# Shaping a minibinder against a bacterial acetyltransferase

Our target was the [ribosomal protein bS18]-alanine N-acetyltransferase from the pseudomallei group. The site spanned an arginine-rich strand edge, the neighbouring face of the sheet, and a cleft lined with aromatic and aliphatic side chains.

The target sequence: MTDRYLAPMTDADLDEVVEIERAAYEFPWSRGNFEDSLRNGYFGVCMRHVTGVLVGYCVLMPVVDEMHLLNLCVAPVAQRSGVGLALLREAVRIARAERLDGVLLEVRPSNPRAIRLYERFGFVSVGRRRNYYPAKHRSREDAIVMRLALTKEGGAHGMD

The 64-residue starting minibinder: MPRLRITRLRLSESDDSDSASIEVEYEGEPSQEIEFDGKEAARRHFRYLEFLSSSPYMPPQIQI

Here is the predicted structure of the unmutated complex.
């Protein structure tokens, strides 16, 4: 029995989304960033506990043939409970429904838990952005560019 | 967060290996370099960035 559900993100969610965003990140998105994302037609997804408590969300930007996973956030109280995996599964489901060729993301090398989740899901490293992320002491950290290929090209009627 | 505006893109491919890189220039910022282990991955990402360069856009923000 599942105790959580997914729903499209709307303006009505944004107070709660911004509260979690500020708690989770040193450089959070603003409310305006989320509003602009929805206005531009990006995909926003919320996950809630059945009691109504927001437990996570993600934002996806379609560009040409790729879906870019821009933001995936799990509320601190819900971490290590499968919310991140469920949001990632939904992101991939949306990308397939939109007939896109792949899902892209960037991740810090210093976040091995996220990397393991992405690798287990089938993402592979395809590139590296040097000194992309800000880091402590005015330093910077690379980003690993990862991609999940989607198999929609097998349109030769049942060959895949 | 302020929007990013890509002002220049350059794809460089090695003749001797499968490596490639993309140099990205943003308005008012130093250039960045993205290194790839495969030319096809670099070409795919280059098309993606070319599309983004047609107008200002919100920067991707990867959350850990």

The binder laid its third strand along that edge, rested its helix on the sheet, and extended its C-terminal tail toward the cleft. Every structure here was predicted, and every verdict on binding was computed from those structures, not measured. Each mutant was made from the best design so far, which we'll call the template.

## The strand edge

We began with E35D, and predicted binding was unchanged. In the binder's third strand, Glu35 had paired backbones with target Arg128 and formed a salt bridge with target Arg130. The shorter aspartate kept both interactions, giving up only the packing against Arg130, so the extra length seemed to matter little. Glu35 stayed.

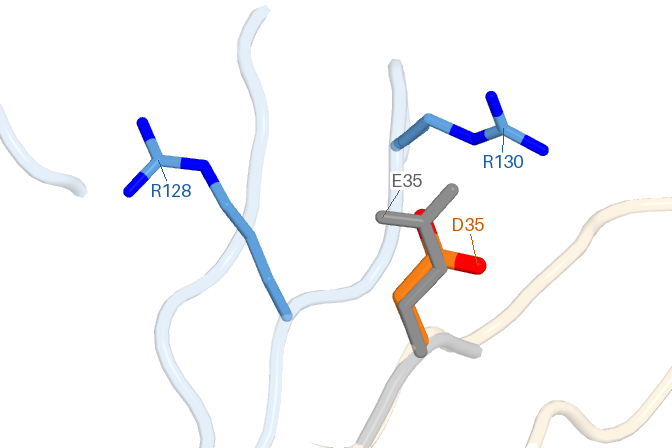
E35D beside target Arg128 and Arg130, with the old side chain in gray, the new one in orange and target residues in blue. Here and below, any dashes link polar atoms that lie close in one sampled model; the text follows the consensus of the predictions, so the two can differ.

Q32E, on the same strand, improved predicted binding. Binder Gln32 had hydrogen-bonded to target Arg129, and glutamate turned that contact into a salt bridge. The two side chains are nearly the same shape, so the likely benefit was negative charge against a positive edge. This mutant became the template.

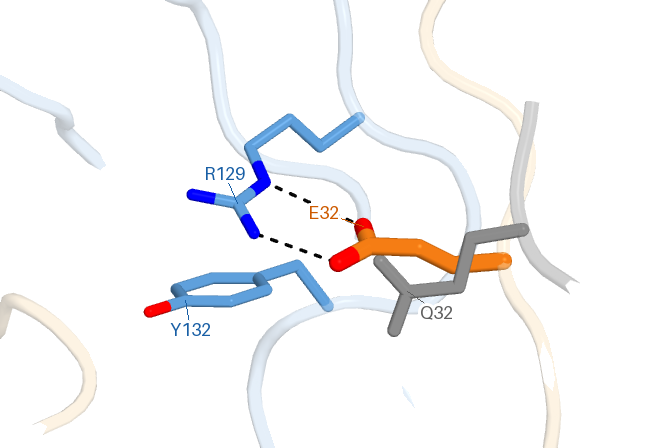
Q32E with target Arg129 and Tyr132.

## The tail tip and the helix face

At the binder's last residue, I64Q made no real difference to predicted binding. In the template, Ile64 lay against target Leu72 and Tyr118. Glutamine instead touched target Ala24, with a backbone hydrogen bond to target Asn111. The tip apparently had alternative resting places, and the change was set aside.

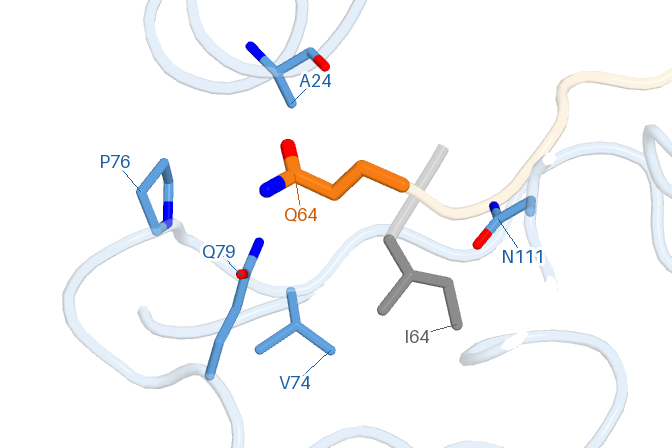
I64Q, with the old binder laid onto the new pose, near target Ala24, Val74 and Asn111.

H45F, in the helix, gave a far better predicted binder. His45 had only grazed target Leu104 and Val145, whereas phenylalanine settled against target Glu106, Arg129 and Val145. A larger, nonpolar ring probably filled space that histidine had left open; remember that even charged side chains offer carbon stems to pack against. The strand pairing also adjusted, as binder Asp37 gained a backbone bond to target Val126 and binder Glu33 lost its bond to target Arg130. Phe45 was carried forward.

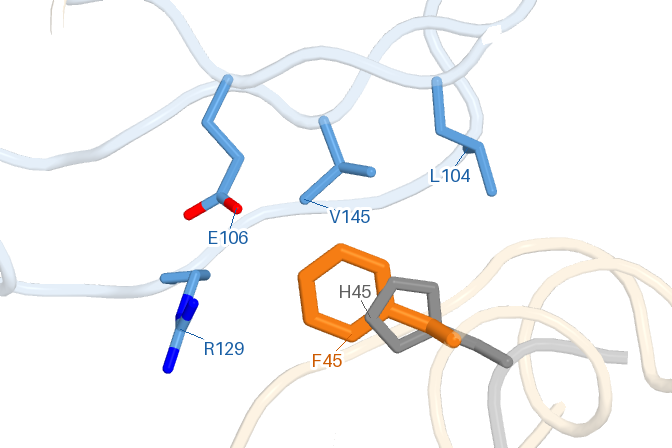
H45F among target Leu104, Glu106, Arg129 and Val145.

The pair I34V/F51Y came out level with the template. On the binder's strand, Val34 leaned on target Arg129 as isoleucine had, and on its helix, Tyr51 covered target Met61 and Val63 as phenylalanine had. These conservative changes preserved the local packing, although the backbone bond from binder Asp37 to target Val126 disappeared. Neither was kept.

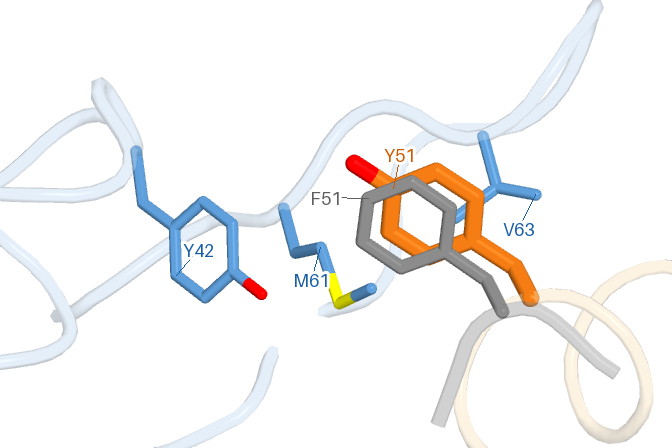
F51Y with target Tyr42, Met61 and Val63.

## The tail in the cleft

I62N/Q63D was expected to enhance affinity. Binder Ile62 had made nonpolar contact with target Leu72 and Tyr118. Asparagine stayed against Tyr118 and hydrogen-bonded to the backbone of target Leu69, Leu72 and Glu106, a job suited to an amide that can both donate and accept. Next door, Gln63 had paired backbones with target Leu72 and Val74, while aspartate formed a salt bridge with target Arg108 instead. The changes arrived together, so we could credit neither alone. Both entered the template.

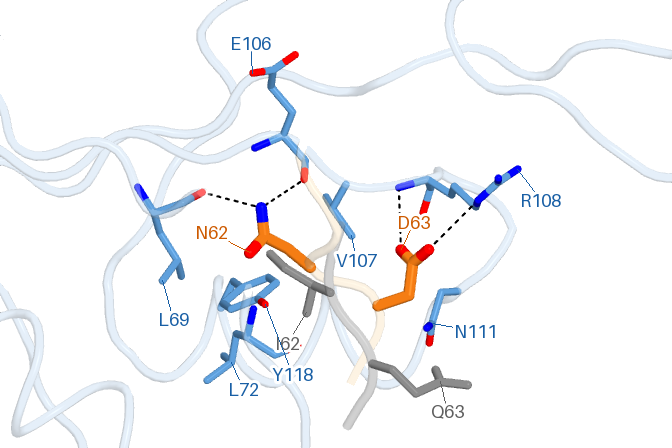
I62N/Q63D with target Leu69, Leu72, Glu106, Arg108 and Tyr118.

M58Q/P59G was predicted to bind far worse. Glutamine retained the methionine's contacts with target Trp29 and Asn33. Glycine kept the backbone bond to Trp29 but lost the proline's packing against target Tyr132 and Tyr133. Trading a rigid ring for the most flexible residue may also have loosened the tail, though this pair could not isolate that effect. The template stood.

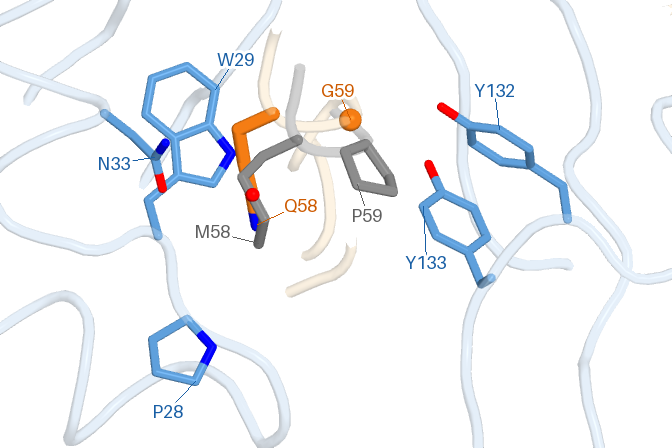
M58Q/P59G near target Trp29, Asn33, Tyr132 and Tyr133.

With Q61F, predicted binding was reduced. Binder Gln61 had hydrogen-bonded through its side chain to the backbone of target Phe27, and through its own backbone to target Tyr25, Leu70 and Leu72. Phenylalanine lay against target Tyr132, Tyr133 and Pro134 instead, and the pose shifted. The new aromatic packing apparently could not repay the lost polar network, so glutamine remained.

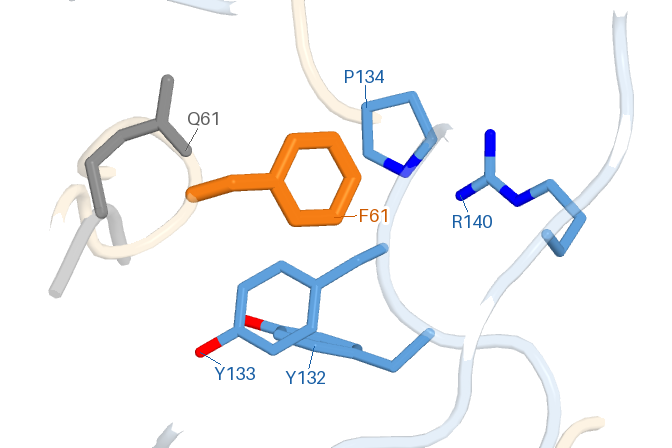
Q61F, with the old binder laid onto the new pose, beside target Tyr132, Tyr133 and Pro134.

## The sheet face and the ends of the tail

E32M/Y48N was far inferior by the score and was dropped. Methionine at binder position 32 gave up the salt bridge to target Arg129 and hardly reached the target at all. In the helix, Tyr48 had spread across target Met61, His68 and Leu70; the smaller asparagine hydrogen-bonded to His68 and touched target Val63 and Glu66. The lost charge, the lost ring, or both could have been responsible.

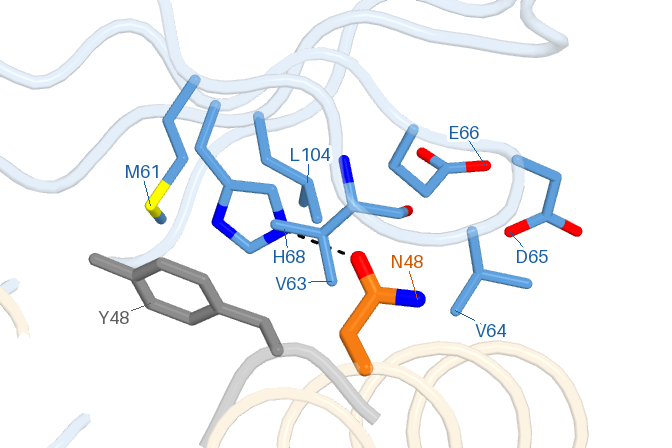
Y48N with target Met61, Val63, Glu66 and His68.

I64A left predicted binding about where it was. Binder Ile64 had nestled among target Leu72, Leu117 and Tyr118. Alanine surrendered that packing, but its backbone bonded to target Leu72 and Arg113, which may have compensated. The template kept isoleucine.

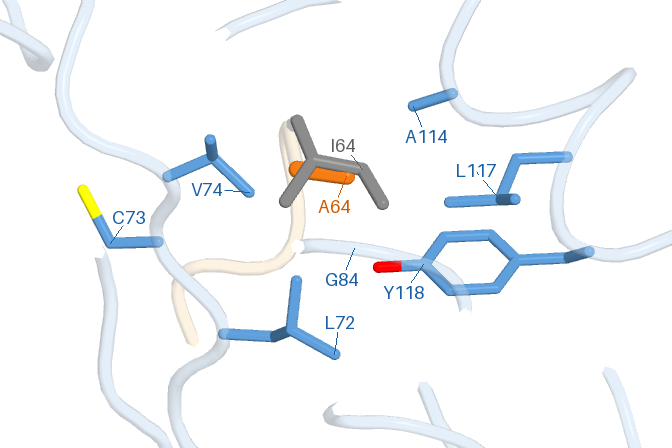
I64A near target Leu72, Leu117 and Tyr118.

For Y57F, in the loop after the helix, expected affinity was essentially unchanged. Removing the hydroxyl erased the hydrogen bond from binder Tyr57 to target Tyr132 and left only a glancing contact. That bond seemed to contribute little, and the change was not adopted.

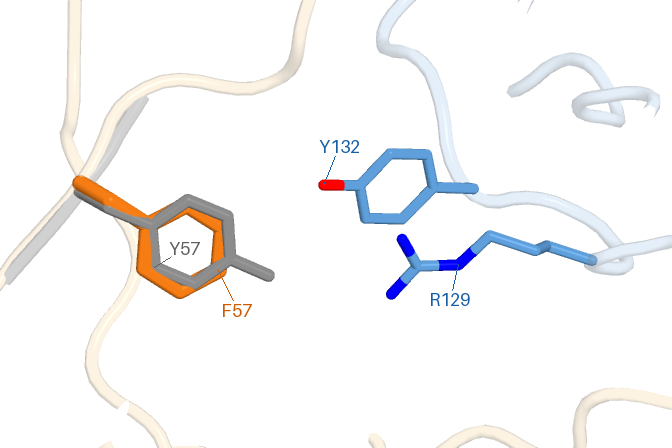
Y57F with target Arg129 and Tyr132.

## The helix and the second strand

L52F produced a much poorer predicted binder. Both leucine and phenylalanine touched target Met61 from the helix, so the direct contact did not explain the drop. However, binder Tyr48 lost its hold on Met61, and binder Leu4 left target Tyr132. Perhaps the bulkier ring crowded its neighbours. Leu52 was retained.

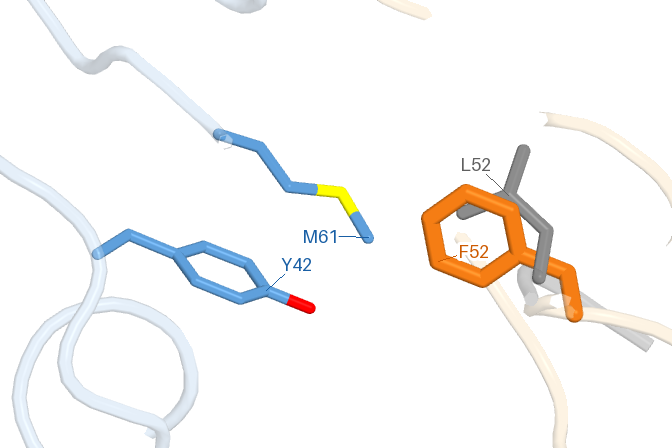
L52F beside target Tyr42 and Met61.

A turn earlier in the helix, L49K was expected to reduce affinity sharply. Binder Leu49 had scarcely met target Arg129, and lysine brought a positive charge close to it. Binder Tyr26 also lost its hydrogen bond to that arginine. Repulsion may have contributed, as may the loss of a nonpolar side chain that supported the binder's own packing. The mutant was discarded.

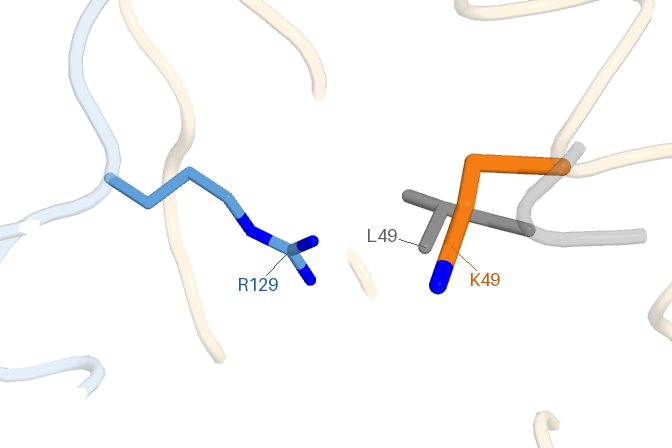
L49K with target Arg129.

On the second strand, Y26E greatly reduced predicted binding. Binder Tyr26 had hydrogen-bonded to target Arg129, but glutamate only brushed it and made no salt bridge. An opposite charge was evidently not enough, and tyrosine's reach or its ring probably mattered. Tyr26 stayed in place.

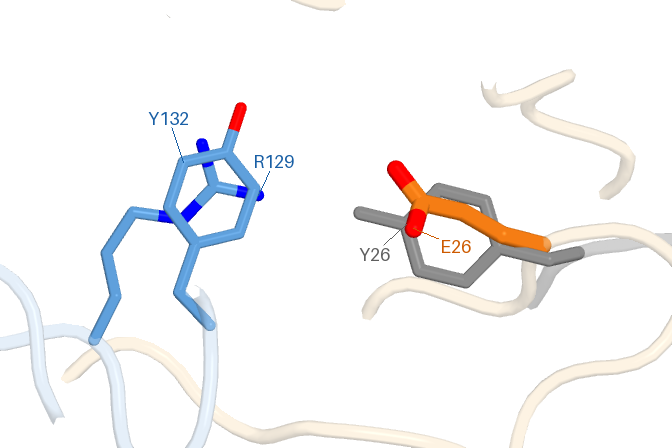
Y26E with target Arg129 and Tyr132.

Back in the helix, L49N was predicted to bind much worse. Like leucine, asparagine made little contact with target Arg129, yet the pose shifted, and binder Ala41 and Phe45 came away from target Val126 and Glu106, respectively. Because a neutral polar residue also fared badly, repulsion could not be the whole story at this position. Leu49 more likely helped hold the binder in shape, and it was kept.

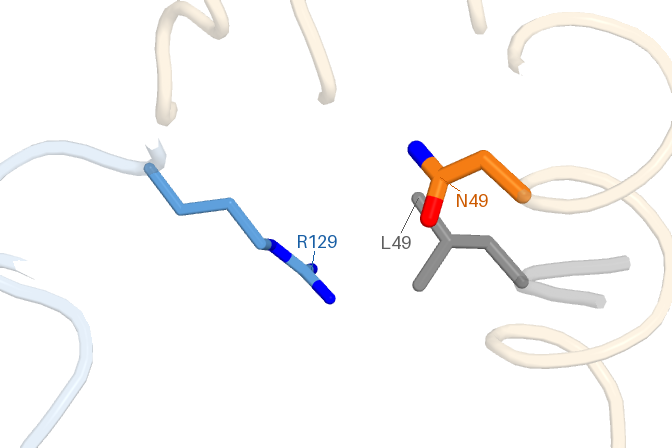
L49N beside target Arg129.

## The cleft and the rim of the sheet

D63F was on a par with the template by the score. Binder Asp63 had formed a salt bridge with target Arg108. Phenylalanine instead lay against target Ala24, Tyr25, Cys73, Pro76 and Gln79, and paired backbones with target Leu72 and Val74. Very different chemistries thus seemed to serve about equally by finding different partners. Aspartate remained.

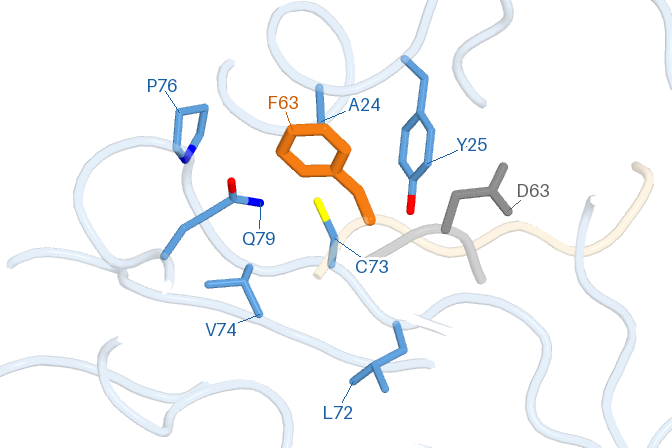
D63F among target Ala24, Tyr25, Cys73, Pro76 and Gln79.

Predicted binding fell steeply with I64K. Lysine left the isoleucine's nonpolar patch of target Leu72, Leu117 and Tyr118 for target Tyr25, and the pose shifted, disturbing helix contacts too. Since glutamine and alanine had been tolerated here, lost packing alone was an unlikely cause. A positive charge near target arginines such as Arg108 was more plausible. The template was left as it was.

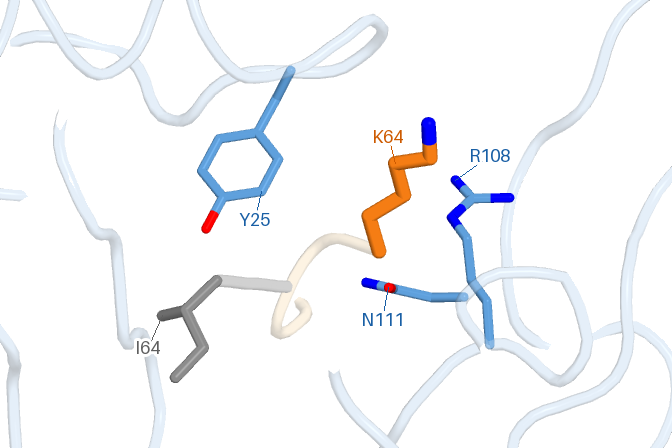
I64K, with the old binder laid onto the new pose, near target Tyr25, Arg108 and Asn111.

F51H had no appreciable effect on predicted binding. Histidine sat on target Met61 and Val63, just as phenylalanine and tyrosine had, suggesting that this helix position accepted flat rings of varied polarity. Phe51 stayed.

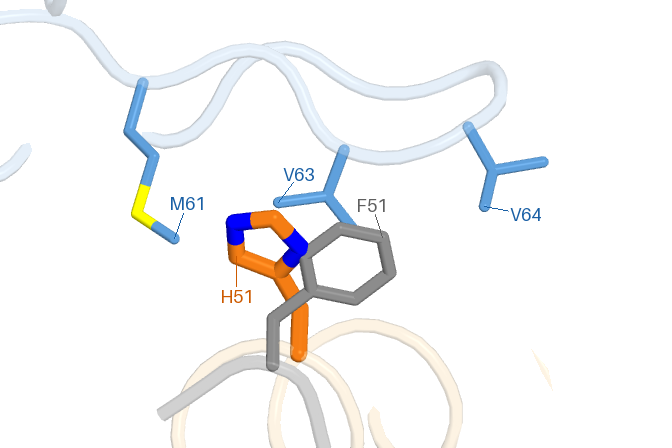
F51H with target Met61, Val63 and Val64.

## The whole interface

The best design carried Q32E/H45F/I62N/Q63D and was predicted to bind far better than the start, with a confidently modelled interface.

Its sequence: MPRLRITRLRLSESDDSDSASIEVEYEGEPSEEIEFDGKEAARRFFRYLEFLSSSPYMPPQNDI

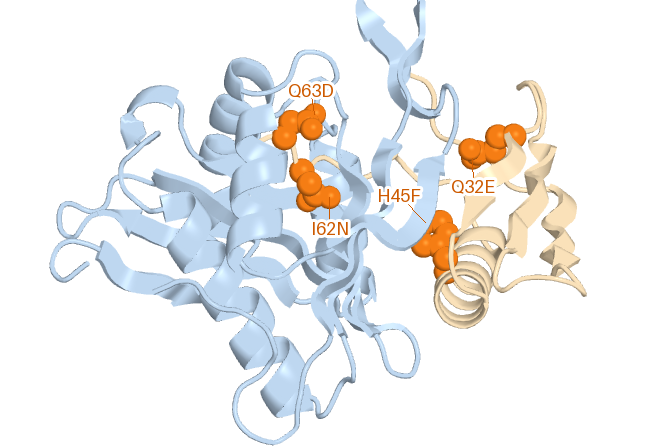
The final complex, with the target in pale blue, the binder in pale orange and the side chains that differ from the start as orange spheres.

So what did this target want? Along the strand edge, the predictions favored backbone pairing backed by acidic side chains: glutamate at binder position 32 for target Arg129, and either acid at 35 for target Arg130. Binder position 26 did better with tyrosine than with an acid.

On the binder's helix, they favored phenylalanine at 45 and leucines at 49 and 52, while every ring tried at 51 served. Tyr48 also looked worth keeping, though it was only changed as part of a pair.

In the binder's tail, they favored hydrogen-bonding amides at 61 and 62 and proline at 59, with the evidence for 59 and 62 again coming from paired changes. Positions 57, 63 and 64 were more forgiving. The things to avoid, by these predictions, were polar residues at 49, a bulky ring at 52 or 61, and lysine at the tip of the tail.